# Reshaping a minibinder for a DUF4188 protein

The target was a DUF4188 domain-containing protein from the Terrabacteria group. Its binding site combined a largely hydrophobic helical surface, neighbouring strands and loops bearing aromatic side chains. The binder had 63 residues and met this site with two helices.

Target sequence: MGNQKMKGRYTTPGDRDVTVFVIGMKINKWRAVHKGLPVLIAMPPMIKELSINKELGCMGIQSYIQFPTTMMIQYWNSKEQLLAYAKAPKHLKAWRTFNKRTKGNDAVGIYHETYIVPKGAYESIYVNMPSLGLGKALGTEPVTKATGTANERMGRTAGK

Starting binder: NDDDDDDKKKKKLTPIVLVGAGLANNILANASNGSKEKIDKAYEIAQKIMKILEDLVIDVLSQ

All structures and binding outcomes here were computed, and none was measured. Each round made swaps in the template, the best binder so far.

## Round 1: Lys11Ile and Leu18Tyr

Predicted binding with Lys11Ile and Leu18Tyr resembled that of the template. On the binder's first helix, Ile11 lay against target Trp30, as lysine had. Tyr18 added hydrogen bonds to the target backbone at Met25, Pro68 and Thr70, but other contacts with target Trp30 and Val33 disappeared, perhaps cancelling the benefit. Neither swap was kept.

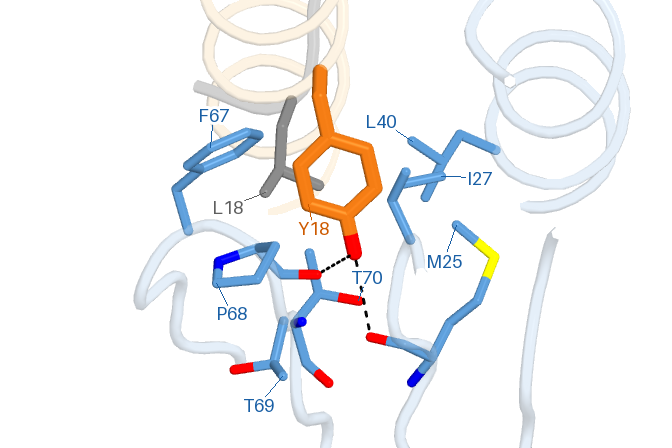
Leu18Tyr near target Met25, Phe67, Pro68 and Thr70, with the old side chain gray, the new one orange and target residues blue. Each close-up shows one of several predicted models, with close polar atoms joined by dashes; some don't hold up in repeat predictions, and the text doesn't count them.

## Round 2: Asn30Glu and Ile39Asp

For Asn30Glu with Ile39Asp, the computed verdict was a large loss. Asn30 had only grazed target Lys136, whereas Ile39, on the second helix, had rested against target Ser51 and Ile52. Burying a carboxylate there could be costly, but the variant could not be placed reliably, so the cause remained uncertain. Both swaps were dropped.

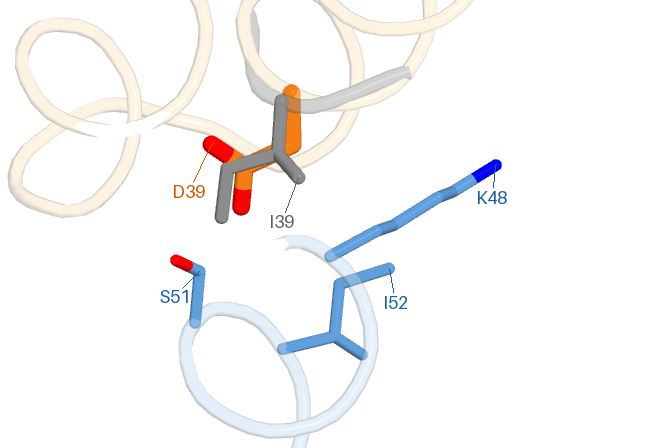
Ile39Asp beside target Lys48, Ser51 and Ile52.

## Round 3: Asn30Asp

When Asn30Asp was modelled, the complex was essentially unaffected. Like asparagine, this first-helix aspartate only skimmed the target, so its charge probably gained little from target Lys136. The template stood.

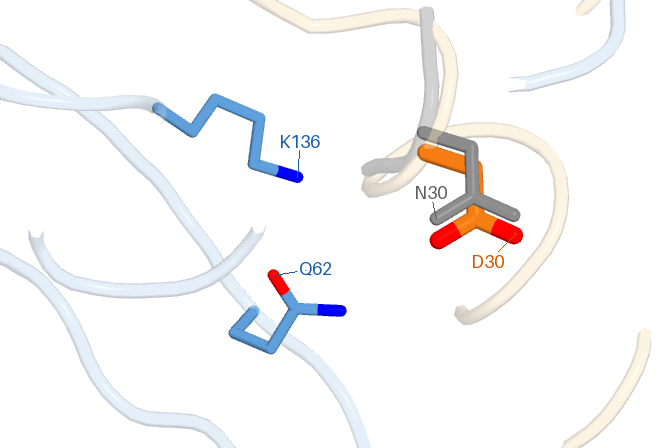
Asn30Asp near target Gln62 and Lys136.

## Round 4: Lys10Tyr and Glu54Lys

With Lys10Tyr and Glu54Lys, affinity was expected to stay put. On the first helix, Tyr10 extended lysine's contact with target Trp30 to Arg31 and Val33. On the second, position 54 touched target Ile41 with either charge, probably through its hydrocarbon stem. Neither swap was adopted.

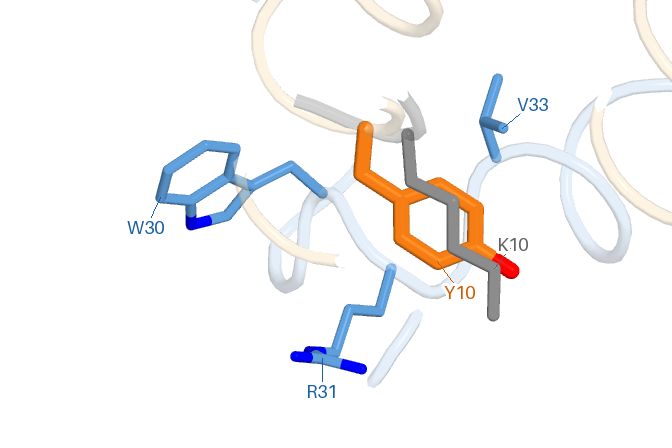
Lys10Tyr beside target Trp30, Arg31 and Val33.

## Round 5: Val17Ile and Ile39Thr

The Val17Ile and Ile39Thr variant was predicted to bind less avidly than the template. Ile17 kept valine's partners, target Val33 and Leu37. Thr39 touched target Lys48 and Ile52 but left Ser51, and binder Ser32 and Asn33 lost hydrogen bonds. A polar residue at 39 may have unsettled that end, although neither swap was isolated. Both were discarded.

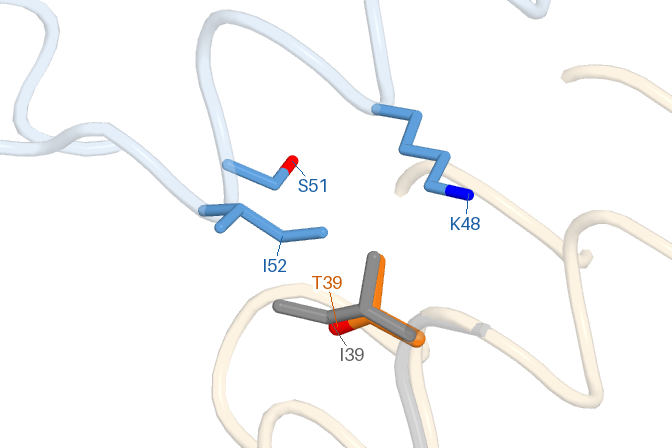
Ile39Thr among target Lys48, Ser51 and Ile52.

## Round 6: Lys10Tyr and Asn25Gln

Relative to the template, Lys10Tyr with Asn25Gln strengthened the modelled association. Tyr10 added target Arg31 to its Trp30 contact. Further along the first helix, Gln25 reached target Met43 as well as Ile47, plausibly through its extra methylene. Round 4's neutral result pointed toward glutamine as the cause, without isolating it. Both swaps entered the template.

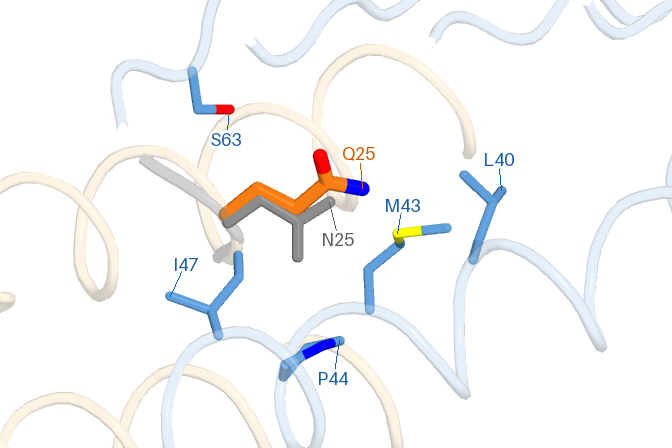
Asn25Gln near target Met43, Ile47 and Ser63.

## Round 7: Lys11Phe and Ala29Phe

Predicted binding with Lys11Phe and Ala29Phe trailed far behind the template's. Phe11 still met target Trp30, and Phe29, late in the first helix, kept alanine's contacts with target Ile61, Gln62 and Lys136. Hydrogen bonds to target Ser63 and Met59 vanished nearby, so the ring at 29 may have been too bulky, though the contacts hardly explained so large a loss. The pair was rejected.

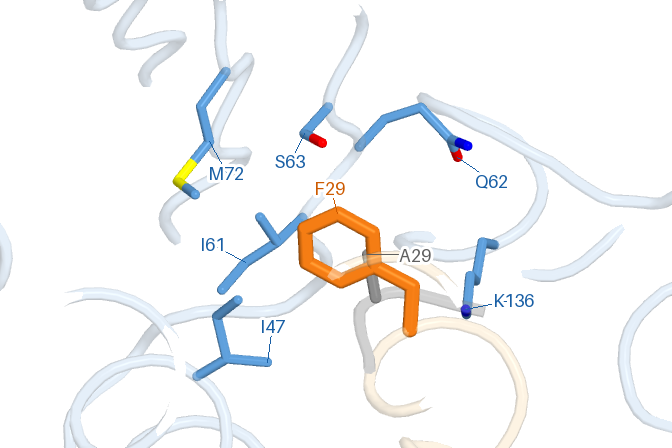
Ala29Phe among target Ile61, Gln62, Ser63 and Lys136.

## Round 8: Asn30Asp

Asn30Asp returned on the updated template, and the computed verdict was neutral. Aspartate merely brushed target Asn3 and Lys136, again suggesting a peripheral position. Asn30 stayed.

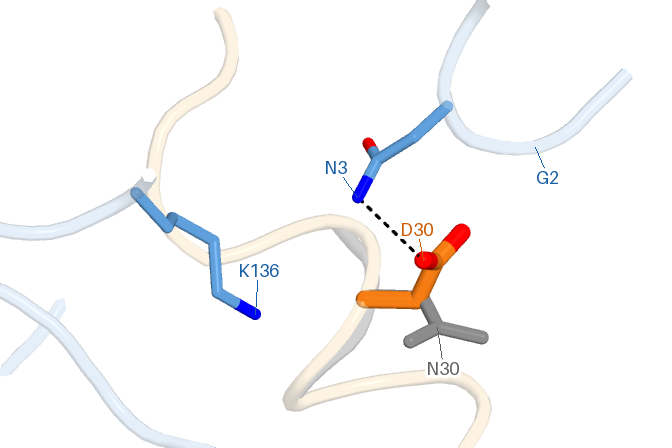
Asn30Asp near target Gly2, Asn3 and Lys136.

## Round 9: Lys11Trp and Ile39Val

Modelling Lys11Trp with Ile39Val left the complex about as stable as before. Despite its size, Trp11 made less contact with target Trp30 than lysine had. Val39, branched and nonpolar like isoleucine, preserved contacts with target Lys48, Ser51 and Ile52. Neither was carried forward.

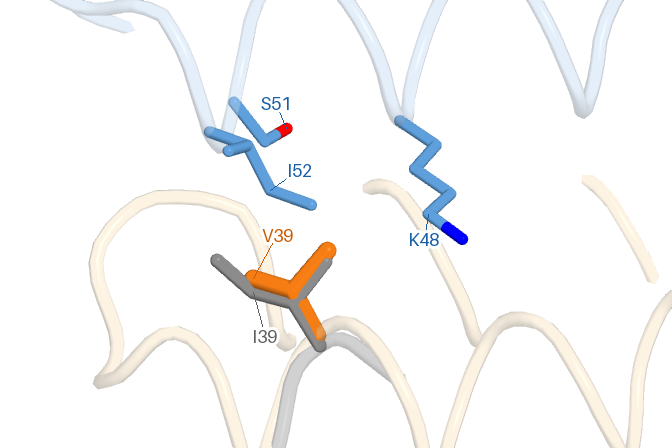
Ile39Val beside target Lys48, Ser51 and Ile52.

## Round 10: Asn33Gln

After Asn33Gln, expected affinity hardly moved. In the loop joining the binder's helices, glutamine kept the hydrogen bonds to the backbone of target Met59 and Lys136 and added one to target Lys54. Such bonds compete with water, which may explain the lack of gain. The template was unchanged.

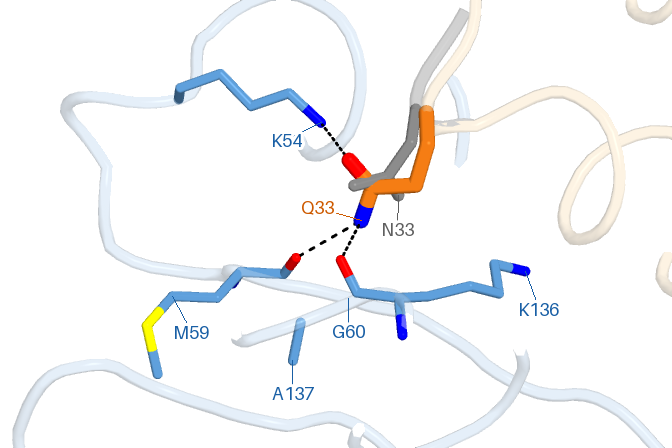
Asn33Gln near target Lys54, Met59 and Lys136.

## Round 11: Leu18Lys and Leu28Met

The Leu18Lys and Leu28Met variant was predicted to bind far less avidly, and no dependable bound arrangement emerged. Leu18 had nestled against target Ile27, Phe67 and Pro68, and Leu28 against target Pro44 and Ile47. Methionine is a conservative replacement, so charge in the hydrophobic patch around position 18 seemed the likelier, though unproven, cause. Both leucines stayed.

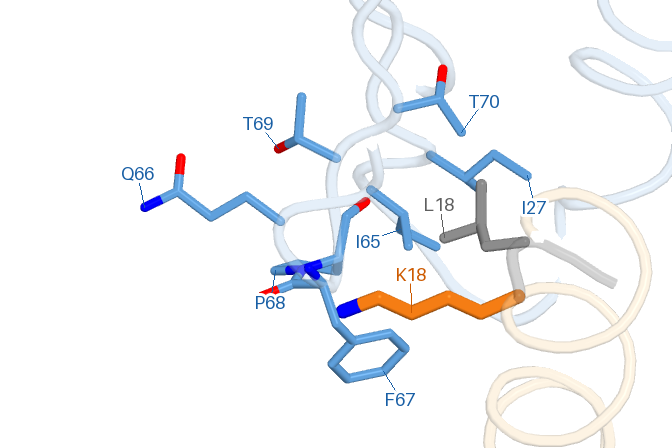
Leu18Lys, overlaid on the earlier design's pose, near target Ile27, Phe67 and Pro68.

## Round 12: Asp6Trp

Asp6Trp did not appreciably alter the predicted association. Near the binder's amino terminus, aspartate had grazed target Arg31, while tryptophan found no consistent partner. It was not kept.

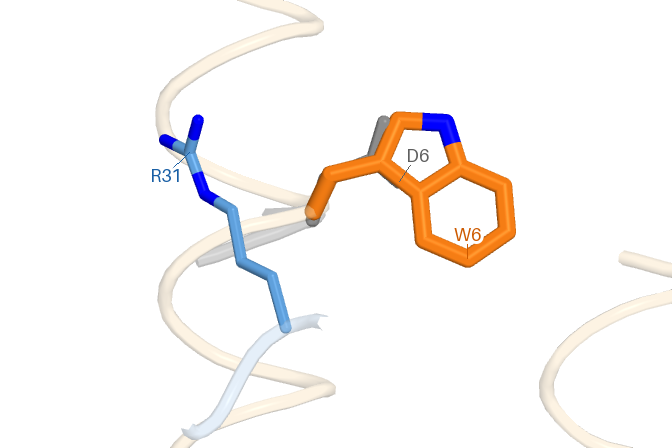
Asp6Trp near target Arg31.

## Round 13: Ile39Val and Val57Asn

Computed binding with Ile39Val and Val57Asn fell short of the template's. Val39 preserved its contacts, as in round 9. Late in the second helix, Asn57 kept valine's contact with target Leu37 but lost His34, suggesting that an amide suited this spot poorly, although it was never tested alone. The pair was dropped.

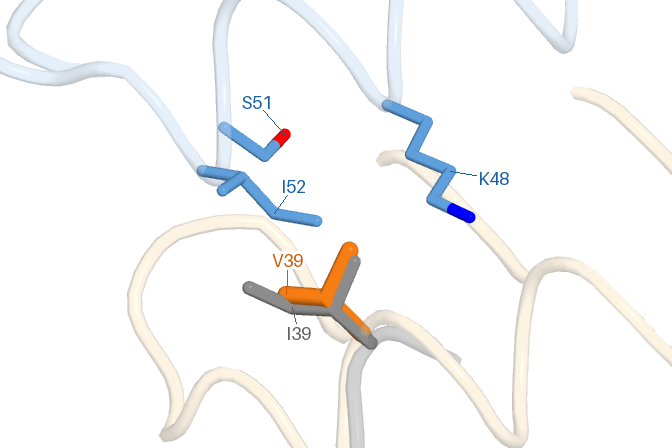
Ile39Val among target Lys48, Ser51 and Ile52.

## Round 14: Leu13Tyr

For Leu13Tyr, the predicted verdict was neutral. Tyrosine gave up leucine's contact with target Val33 and formed no lasting replacement, implying that this first-helix contact contributed little. Leu13 remained.

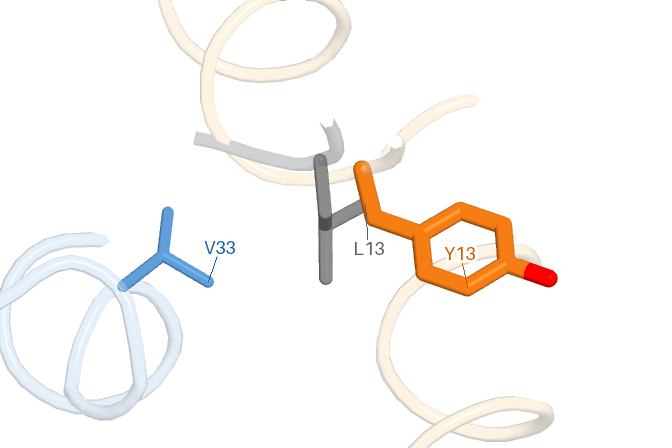
Leu13Tyr near target Val33.

## Round 15: Pro15Lys and Leu61Arg

When Pro15Lys and Leu61Arg were modelled, the complex was stabilized. Lys15 kept proline's contact with target Phe67, which binder Lys11 and Thr14 now also touched. Removing proline may have let the first helix settle. Near the second helix's end, Arg61 lay against target His34 like leucine, but added a hydrogen bond to it. Either swap could have helped, and both joined the template.

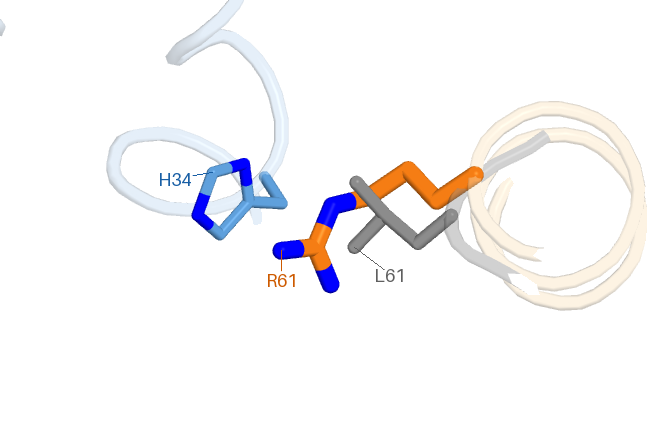
Leu61Arg beside target His34.

## Round 16: Asp7Glu and Glu54Lys

With Asp7Glu and Glu54Lys, affinity was expected to hold steady. Glu7 remained marginal, skimming target Trp30 and Arg31. Lys54 kept glutamate's contacts with target Leu37 and Ile41, again suggesting that the sign of the charge mattered little. Neither was retained.

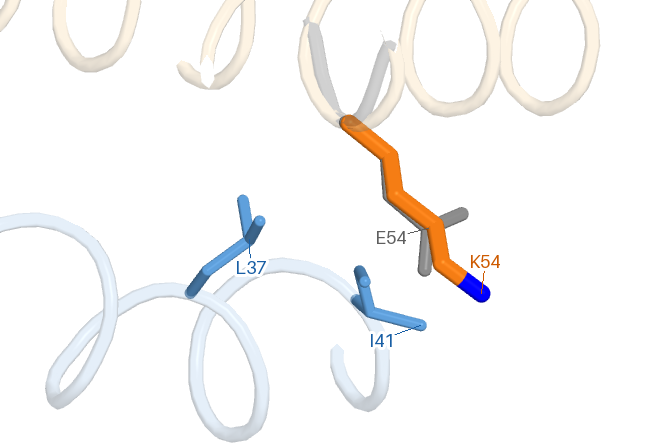
Glu54Lys beside target Leu37 and Ile41.

## Round 17: Ala29Ile

Relative to the template, Ala29Ile strengthened the predicted association. In this template, alanine had offered only a backbone hydrogen bond to target Lys136. Isoleucine kept it and fitted against target Ile47, Ile61, Gln62 and Ser63, while binder Ser32 replaced Asn33 as a partner of target Lys136. A branched aliphatic side chain apparently filled space that phenylalanine's ring may have overcrowded. The swap was kept.

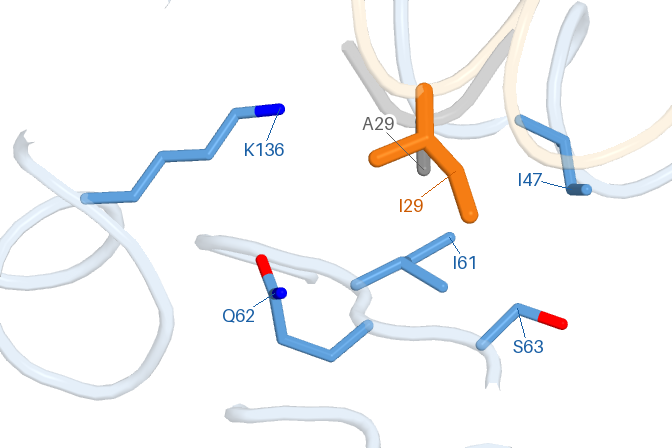
Ala29Ile among target Ile47, Ile61, Gln62, Ser63 and Lys136.

## What the predictions favored

The best design carried Lys10Tyr, Pro15Lys, Asn25Gln, Ala29Ile and Leu61Arg, and was predicted to bind far better than the start, with a confidently modelled interface.

Final binder: NDDDDDDKKYKKLTKIVLVGAGLAQNILINASNGSKEKIDKAYEIAQKIMKILEDLVIDVRSQ

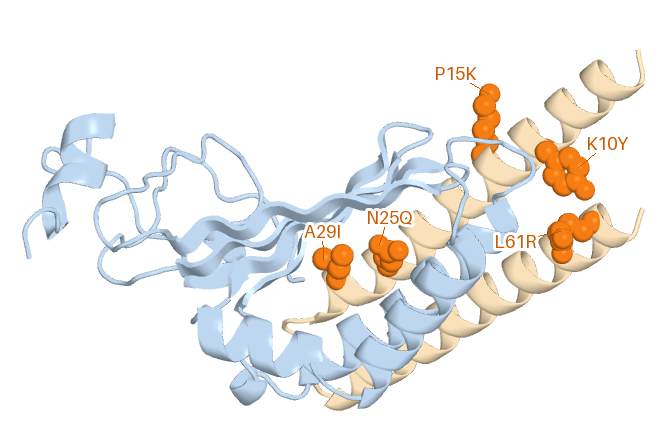
The final complex, with the target pale blue, the binder pale orange and side chains that differ from the start as orange spheres.

The predictions favored nonpolar contacts along both binder helices: Leu18 against target Ile27 and Phe67, Leu28 against target Pro44 and Ile47, isoleucine at 29 against the target's strand, isoleucine or valine at 39 beside target Ile52, and Val57 by target His34 and Leu37. Binder Thr14, Tyr43 and Met50 also lined the interface, and Asp40 formed a salt bridge with target Lys48, but these were never varied.

Only Ala29Ile improved predicted binding as a lone swap. An aromatic Tyr10 with the longer amide of Gln25, and a helix-compatible Lys15 with a hydrogen-bonding Arg61, were favored as pairs. Swaps at binder positions 6, 7, 13, 33 and 54, and aspartate at 30, made little difference.

The predictions argued against charge at 18, polar or charged residues at 39, an amide at 57 and a bulky ring at 29, though each warning was inferred from paired swaps.